Engineer: The target is small ribosomal subunit protein uS15 from Azobacteroides pseudotrichonymphae genomovar. CFP2.

Target sequence: MYLNPEKKKEFFAKYGKSNTDSGSPEGQIALFSYRISHLTEHLKVNRKDYNTERSLKMLVGKRRRLLDYLKRCDIGRYRFIINELGIRR

Starting minibinder: SNAELYEKIADLVKEMRKLFRELLKKGNAKYYEKHTKVFEKLKKVAEKAGDEKAKEILEYQEYAHGIMKNVAKVIKEDKEAAQ

Modelled complex:
């Protein structure tokens, strides 16, 4: 596991089920990942939908910025979410 | 032996991770339902092992399960709002 023992205990005490909602950084990263996958599949069929292509690029940028934020603030949570979702960094 | 329990724990964690990624890729609620079933199996195996390492693994996967629950809820809401 990627957290030291004291940070791990503090993490789960503060970030229980209430912090797994869509408002948490991890929840938002997961939702961006879903939306990115959805638009990627759409563009495979609709290859010239340039408005959707722009939206996809914006979502990728938003997820990157949120991942960078999480990495800066809490490396353990960052490592957790990239491993769970299979995100390359 | 605990070695057998930890082999099963590893397999269950791998399956949970795959189901989470399938939810994000496909957006189908069945992946959350399957994830819940696998998580319940993980709880039983981790409790049988009963040591601090097994407890830690269960805590991380409980957190992943909670994230997946809320993500599945929002995906459903997003689909309804897009109509």
């Amino acid at each position: 596991m990627y957290l030291n023992p004291e940070k791990k205990k503090e993490f789960f005490a503060k970030y229980g089920k209430s912090n797994t909602d869509s408002g948490s950084p991890e929840g938002q990263i997961a939702l961006f990942s879903y939306r990115i996958s959805h638009l990627t599949e759409h563009l495979k069929v609709n290859r010239k939908d340039y408005n959707t292509e722009r939206s996809l690029k914006m979502l990728v940028g938003k997820r990157r910025r949120l991942l960078d934020y999480l990495k800066r603030c809490d490396i353990g949570r960052y490592r957790f979410i990239i491993n769970e979702l299979g995100i390359r960094r | 032996s605990n070695a057998e329990l930890y082999e099963k724990i590893a397999d269950l964690v791998k399956e949970m991770r795959k189901l989470f990624r399938e939810l994000l890729k496909k957006g189908n609620a069945k992946y959350y339902e399957k994830h819940t079933k696998v998580f319940e199996k993980l709880k039983k195996v981790a409790e049988k092992a009963g040591d601090e390492k097994a407890k830690e693994i269960l805590e991380y996967q409980e957190y992943a399960h909670g994230i997946m629950k809320n993500v599945a809820k929002v995906i459903k809401e997003d689909k309804e709002a897009a109509q």

Analyst: Every structure and binding outcome here is a computed prediction, with no measurement behind it.

Engineer: The binder's Arg17, in helix 1, rests against target Glu84 and forms a salt bridge with it. Is p.Arg17Lys predicted to bind better, worse or the same?

Analyst: Better, so it becomes the reference, the design to beat. Lysine still lies against Glu84, without the salt bridge. Binder Phe20 and Ala64 now touch Glu84 too, and Tyr63 reaches target Asn19, though binder Gln61 loses its hydrogen bond to Glu84. The smaller tip may let its neighbours settle closer.

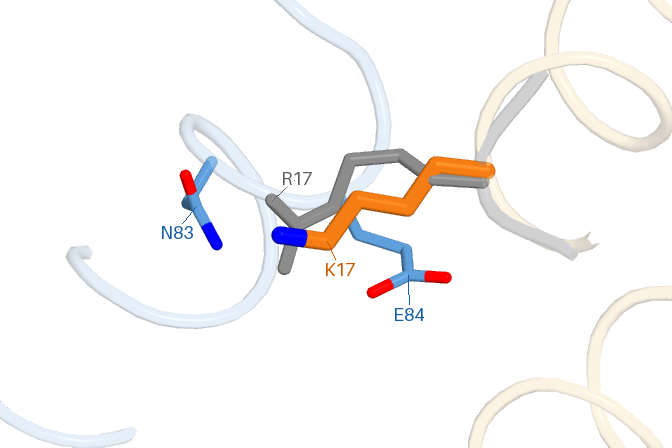
p.Arg17Lys beside target Asn83 and Glu84, with the old side chain gray, the new one orange and target residues blue. Each close-up shows one of several predicted models, with close polar atoms joined by dashes; a bond that most other predictions lack is treated as absent in the text.

Engineer: Binder Gln61, in helix 3, now only grazes target Glu84. Tell me whether p.Gln61Leu affects binding.

Analyst: It seems to: predicted binding weakens sharply. Leucine finds no lasting contact, and the new contacts of binder Tyr63 and Ala64 disappear. A nonpolar group is probably a poor neighbour for Glu84's carboxylate.

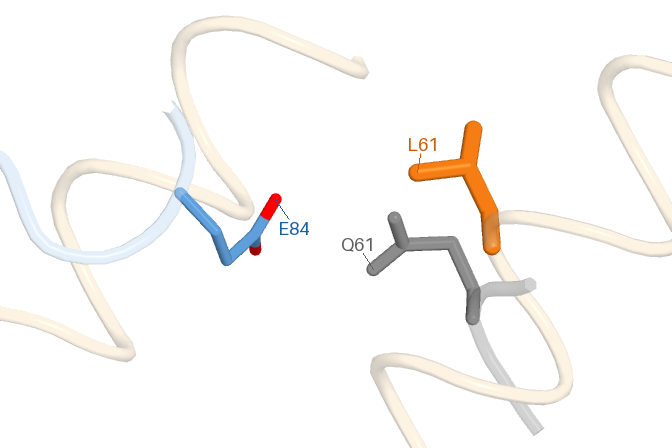
p.Gln61Leu near target Glu84.

Engineer: Ile75, late in binder helix 3, leans on target Tyr34. If I introduce p.Ile75Tyr, does binding go down?

Analyst: Yes, it is predicted to drop steeply. The tyrosine still meets Tyr34, and binder Ile67 and Val71 gain contacts, but Leu24 leaves target Ala30 and Asn70 loses its hydrogen bond to the backbone of target Thr20. The bulky ring may shift how the binder sits.

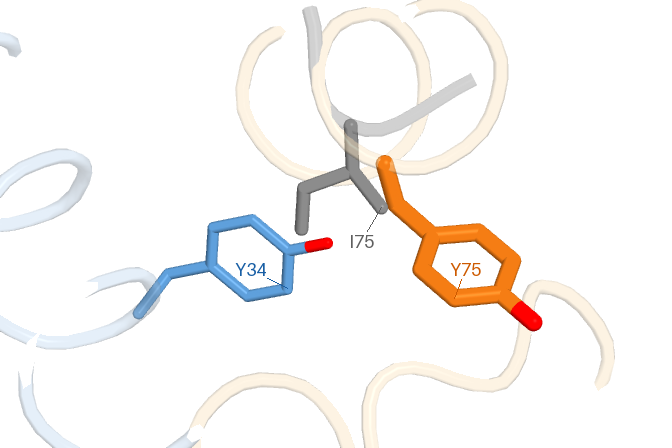
p.Ile75Tyr against target Tyr34.

Engineer: Phe20, in binder helix 1, nestles against target Ala30, Glu84 and Leu85, while Ile75 touches Tyr34. Is p.Phe20Trp + p.Ile75Leu better, worse or the same as the reference?

Analyst: Much worse, by prediction. Both keep their partners, and the leucine adds target Leu31, but binder Leu24 loses Tyr34 and Tyr63 loses Asn19. Tryptophan could be too large here, though either mutation might be responsible.

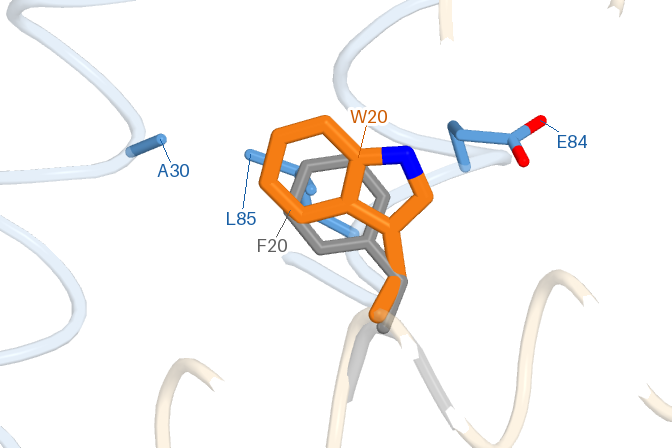
p.Phe20Trp among target Ala30, Glu84 and Leu85.

Engineer: Binder Glu52, in helix 3, just brushes target Lys8. Does p.Phe20Asn + p.Glu52Asp, which also removes the ring from Ala30, Glu84 and Leu85, affect binding?

Analyst: It doesn't appear to in the prediction, so the reference stays. Asp52 has no steady partner, while Asn20 hydrogen-bonds to Glu84. Binder Ala64 and Met68 pick up target Phe80 and Leu85, and a few contacts elsewhere lapse. The new bond and repacking may make up for the ring.

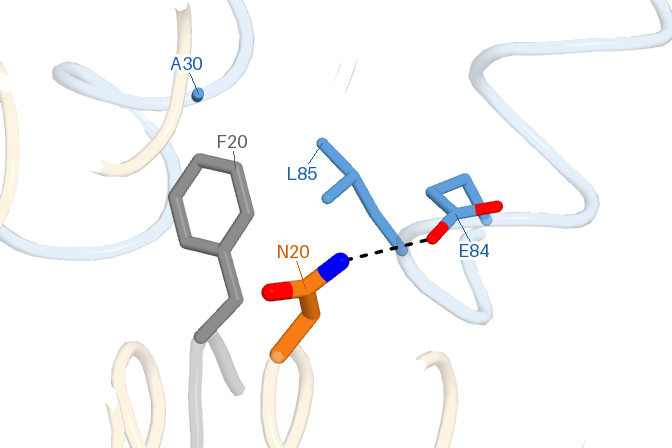
p.Phe20Asn with target Ala30, Glu84 and Leu85.

Engineer: Binder Lys17 lies against target Glu84. With p.Lys17Asp, does binding go down?

Analyst: Yes, the predicted drop is large. Aspartate puts a negative charge beside Glu84's, and repulsion is the likely cause. Despite new contacts around target Tyr34, binder Phe20 slips off Leu85 and Asn70 loses its backbone hydrogen bond to Thr20.

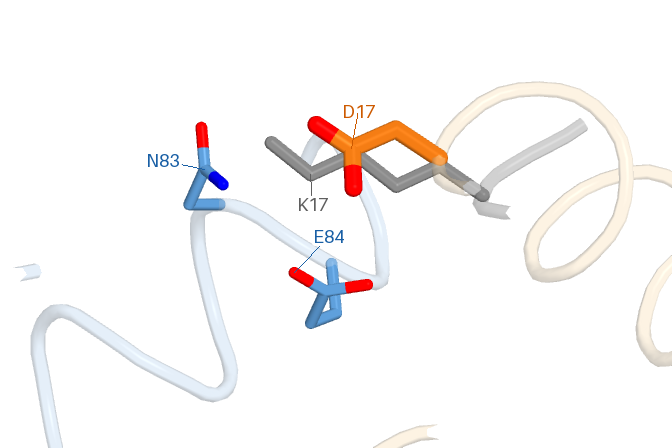
p.Lys17Asp near target Asn83 and Glu84.

Engineer: Arg21, in binder helix 1, hydrogen-bonds to the backbone of target Asn83 and Glu84 and rests on Leu85. How does p.Arg21Ile compare with the reference?

Analyst: It is predicted to be far worse. Isoleucine keeps the Leu85 contact but cannot make those hydrogen bonds, and binder Glu56 also comes away from target Lys8. Arginine probably anchors the binder on the exposed carbonyls at the end of this target helix.

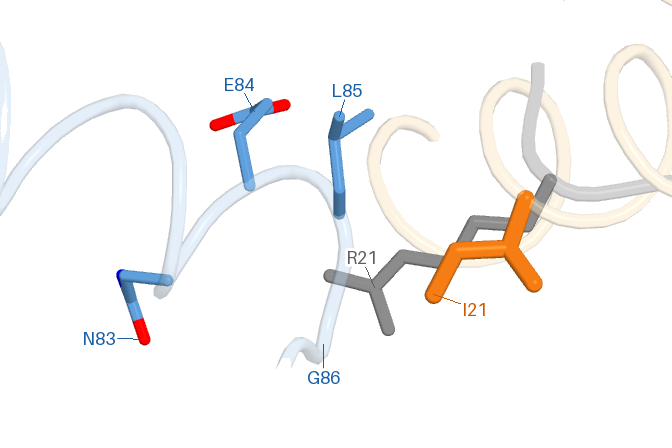
p.Arg21Ile beside target Asn83, Glu84, Leu85 and Gly86.

Engineer: Near the end of binder helix 3, Val74 touches target Leu31 and Asp78 forms a salt bridge with Arg35. Tell me whether p.Val74Ile + p.Asp78Glu affects binding.

Analyst: It seems to: predicted binding improves, and both mutations join the reference. Ile74 keeps Leu31 and adds target Ser22, and Glu78 retains the salt bridge. Extra packing or a more comfortable reach to Arg35 could explain it; this variant cannot separate them.

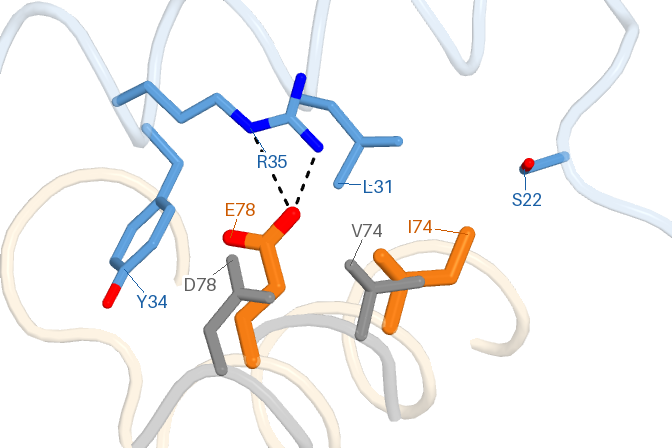
p.Val74Ile + p.Asp78Glu with target Ser22, Leu31, Tyr34 and Arg35.

Engineer: Binder Phe20 still sits on target Ala30, Glu84 and Leu85, and the binder's loop residue Gly27 skims Tyr34. If I introduce p.Phe20Tyr + p.Gly27Tyr, does binding go down?

Analyst: Yes, predicted binding falls heavily. The variant has no reliable placement on the target, so its contacts cannot be read. Burying a hydroxyl or replacing a flexible loop glycine could each be costly.

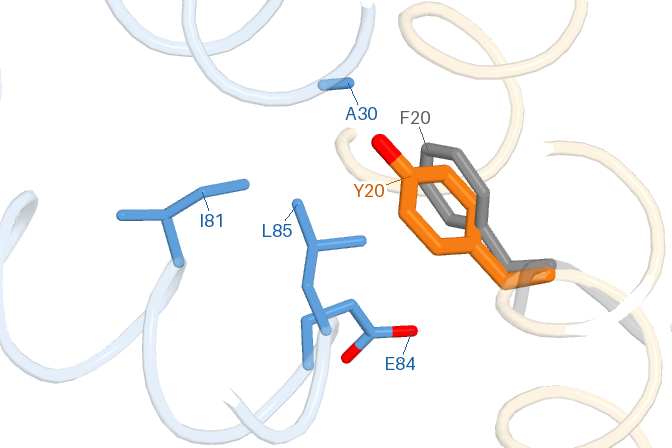
p.Phe20Tyr, laid onto the earlier design's pose, with target Ala30, Ile81, Glu84 and Leu85.

Engineer: Binder Gln61 remains at the fringe of target Glu84. Is p.Gln61Arg better, worse or the same?

Analyst: Better in the prediction, and it is carried forward. Arginine forms a salt bridge with Glu84, and binder Lys17 gains a hydrogen bond to target Asn83. A long, positive side chain plausibly gives the carboxylate the partner that leucine could not.

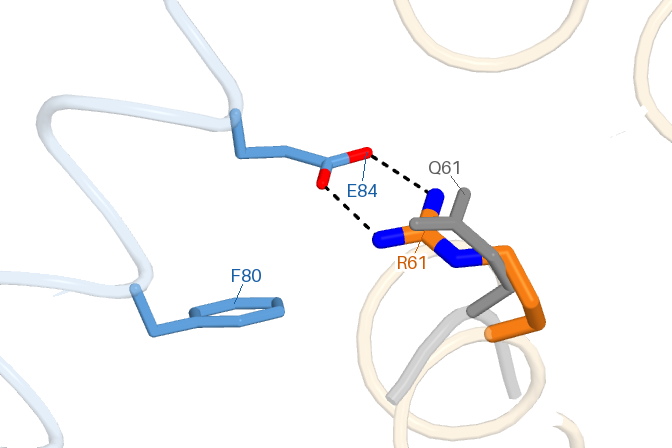
p.Gln61Arg near target Phe80 and Glu84.

Engineer: In binder helix 3, Glu56 hydrogen-bonds to the backbone of target Met1 and touches Lys8, while Tyr60 lies against Phe12 and Phe80. Does p.Glu56Asp + p.Tyr60Arg affect binding?

Analyst: Apparently not; the prediction is about level, and neither is kept. Asp56 has no stable contact, Arg60 hardly reaches Phe80, and binder Tyr63 loses target Phe11, Phe12 and Asn19. The contacts don't explain why so much loss is tolerated.

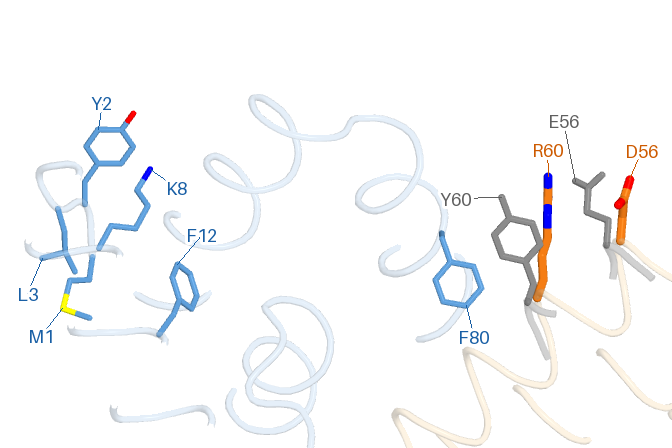
p.Glu56Asp + p.Tyr60Arg with target Met1, Tyr2, Leu3, Lys8, Phe12 and Phe80.

Engineer: Binder Arg21 holds the backbone of target Asn83 and Glu84, and Ile67, in helix 3, contacts Thr20 and Glu26. Does binding go down with p.Arg21Phe + p.Ile67Phe?

Analyst: Yes, it is predicted to drop. Phe21 finds no steady partner. Phe67 keeps isoleucine's contacts and adds target Ala30, Phe80, Ile81 and Leu85, while binder Phe20 loses Ala30. Given the result with isoleucine at 21, the lost hydrogen bonds are a likely cause, but Phe67's own effect is unknown.

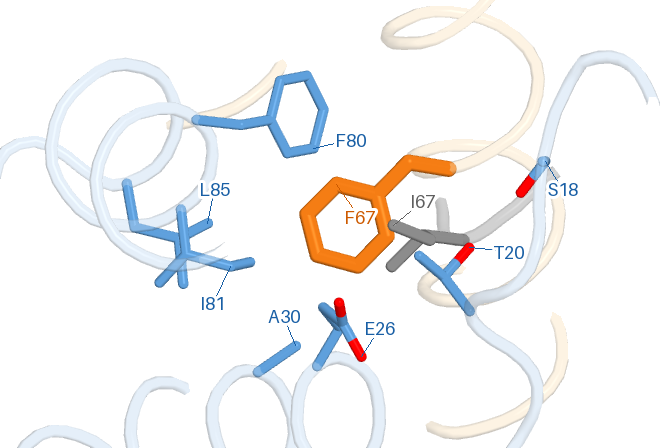
p.Ile67Phe among target Ser18, Thr20, Glu26, Ala30, Phe80, Ile81 and Leu85.

Engineer: Binder Ile74 touches target Ser22 and Leu31. Is p.Ile74Met better, worse or the same as the reference?

Analyst: The same, as modelled, so isoleucine stays. Methionine reaches both partners, though binder Val71 loses Leu31 and Tyr63 loses Phe12. This spot seems to accept nonpolar side chains of different shapes.

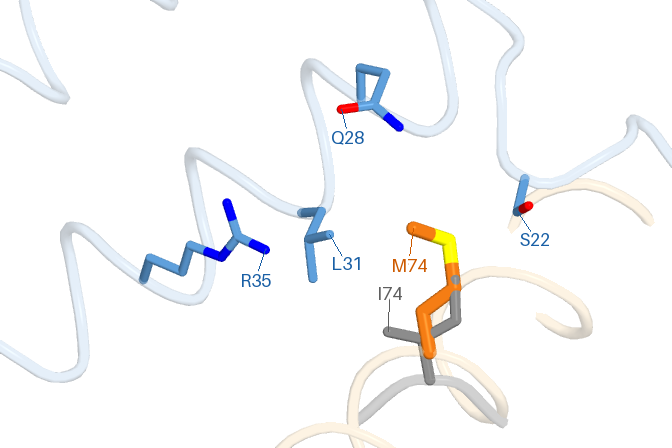
p.Ile74Met with target Ser22, Gln28, Leu31 and Arg35.

Engineer: Tell me whether p.Ile74Val, which restores the starting residue beside target Ser22 and Leu31, affects binding.

Analyst: It doesn't appear to change predicted binding, and the reference stands. Valine keeps Leu31 and loses Ser22. That suggests the Ser22 contact adds little and the earlier paired gain owed more to binder Glu78, although Arg61 has arrived since then.

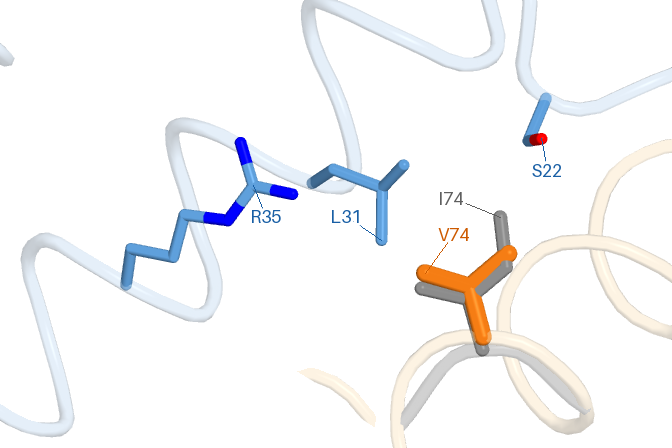
p.Ile74Val with target Ser22, Leu31 and Arg35.

Engineer: Binder Glu56 meets the Met1 backbone and Lys8 of the target. If I introduce p.Glu56Asp alone, does binding go down?

Analyst: No, the prediction holds steady, and glutamate stays. Aspartate gives up the Met1 hydrogen bond but forms a salt bridge with Lys8, and binder Tyr60 gains target Phe11. It looks like an even trade.

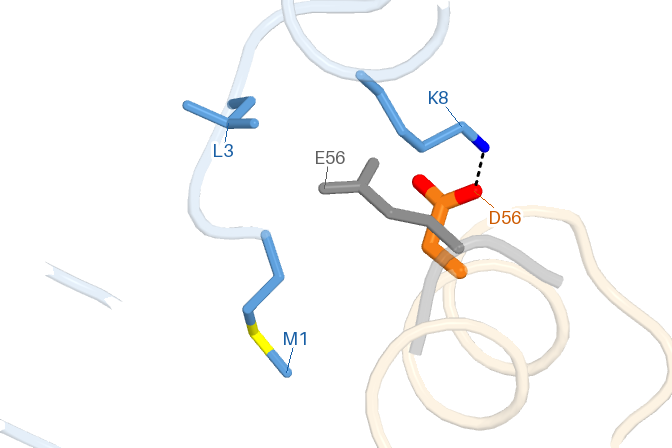
p.Glu56Asp near target Met1, Leu3 and Lys8.

Engineer: Binder Tyr60 lies against target Phe12 and Phe80. Where does p.Tyr60Leu stand against the reference?

Analyst: Its predicted binding is about the same, and it isn't adopted. Leucine touches target Met1 instead, while binder Glu56, Ala64 and Ile67 each lose a partner. Together with the arginine variant, this suggests the ring is dispensable despite its aromatic neighbours.

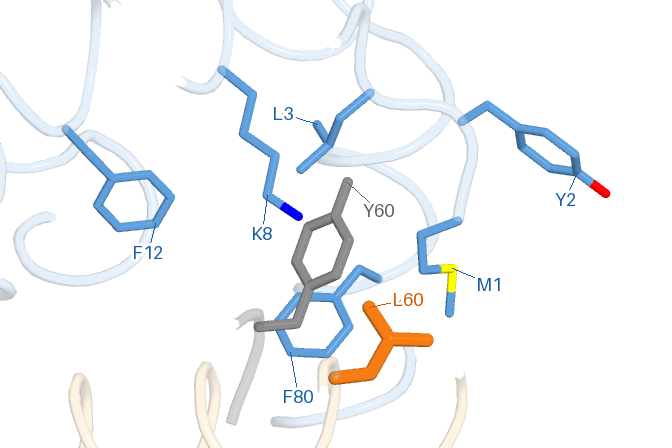
p.Tyr60Leu with target Met1, Tyr2, Leu3, Lys8, Phe12 and Phe80.

Engineer: Binder Lys17 hydrogen-bonds to target Asn83 and rests on Glu84. Does p.Lys17Met affect binding?

Analyst: Not appreciably in the prediction, so lysine stays. Methionine lies against both residues without the hydrogen bond, and binder Ala64 loses Glu84. With Arg61 supplying a salt bridge, length may matter more than positive charge at 17.

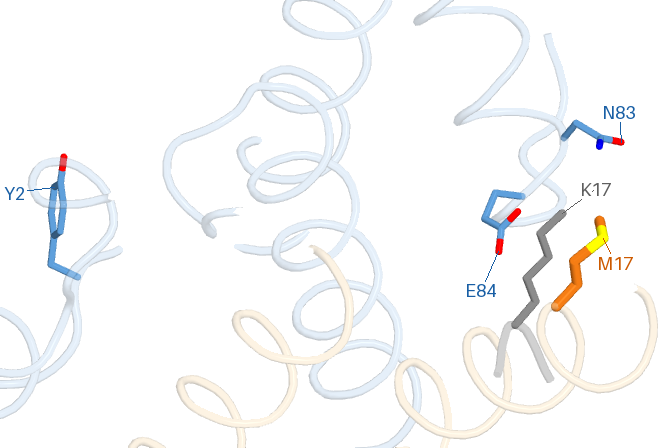
p.Lys17Met near target Tyr2, Asn83 and Glu84.

Engineer: Take binder Lys17, on target Asn83 and Glu84, together with Glu56, on Met1 and Lys8. With p.Lys17Ala + p.Glu56Asp, does binding go down?

Analyst: Yes, a drop is predicted. Asp56 again pairs with Lys8, but Ala17 scarcely reaches Glu84, and binder Ala64 loses it too. Since p.Glu56Asp alone is neutral, the likely cause is the missing long side chain at 17.

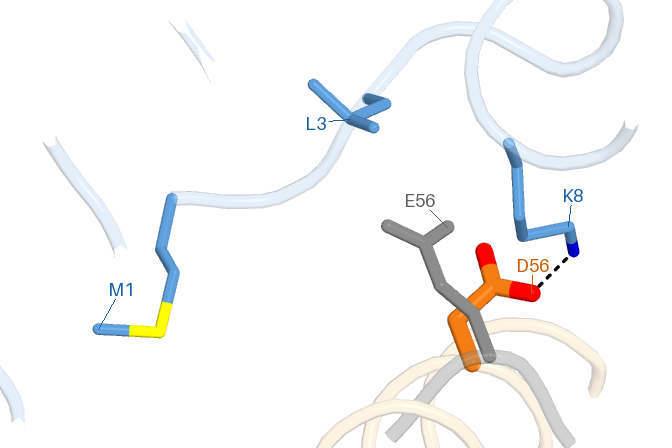
p.Glu56Asp beside target Met1, Leu3 and Lys8.

Engineer: Is p.Lys17Arg, which returns the starting residue to lysine's place on target Asn83 and Glu84, better, worse or the same?

Analyst: The same, by prediction, so it isn't kept. Arginine regains its salt bridge with Glu84, while the Asn83 hydrogen bond and binder Ala64's contact are lost. Lysine's early advantage no longer shows, perhaps because Arg61 has changed the surroundings of Glu84.

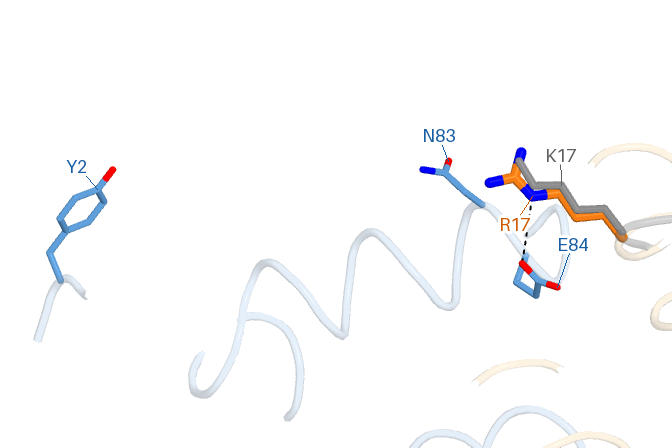
p.Lys17Arg near target Tyr2, Asn83 and Glu84.

Engineer: Which design is best overall?

Analyst: The one carrying p.Arg17Lys + p.Gln61Arg + p.Val74Ile + p.Asp78Glu. It is predicted to bind far better than the start, with a confidently modelled interface.

Final sequence: SNAELYEKIADLVKEMKKLFRELLKKGNAKYYEKHTKVFEKLKKVAEKAGDEKAKEILEYREYAHGIMKNVAKIIKEEKEAAQ

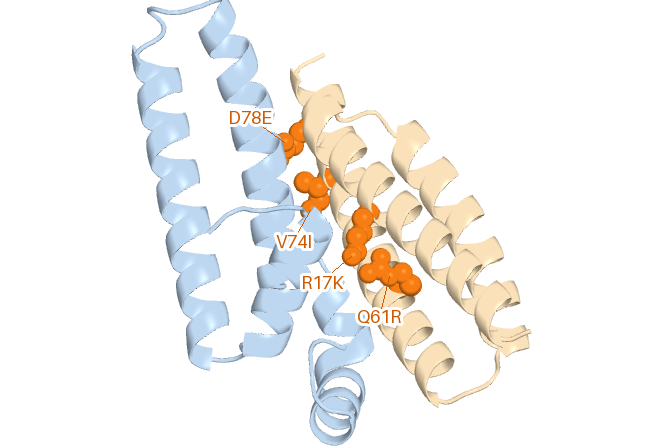
The whole final complex, with the target pale blue, the binder pale orange and the side chains that differ from the start as orange spheres.

Engineer: What does this target want from a binder?

Analyst: The predictions favor careful pairing around target Asn83, Glu84 and Leu85. That means arginine at binder position 21 for backbone hydrogen bonds, arginine at 61 for a salt bridge, and a long side chain at 17, where lysine, methionine and arginine all serve in the final setting.

They also favor moderately sized nonpolar residues against target Ala30, Leu31 and Tyr34: isoleucine at binder 75, and isoleucine, valine or methionine at 74, with Glu78 reaching target Arg35. Binder Phe20, Leu24, Tyr63, Ile67, Asn70 and Val71 make much of the remaining modelled interface, though only 20 and 67 are varied. Positions 56 and 60 tolerate the changes tried.

The predictions disfavor aspartate at 17 and probably alanine, nonpolar replacements at 21, leucine at 61 and tyrosine at 75. Rings larger than phenylalanine at 20 are suspect too, though they appear only alongside other mutations.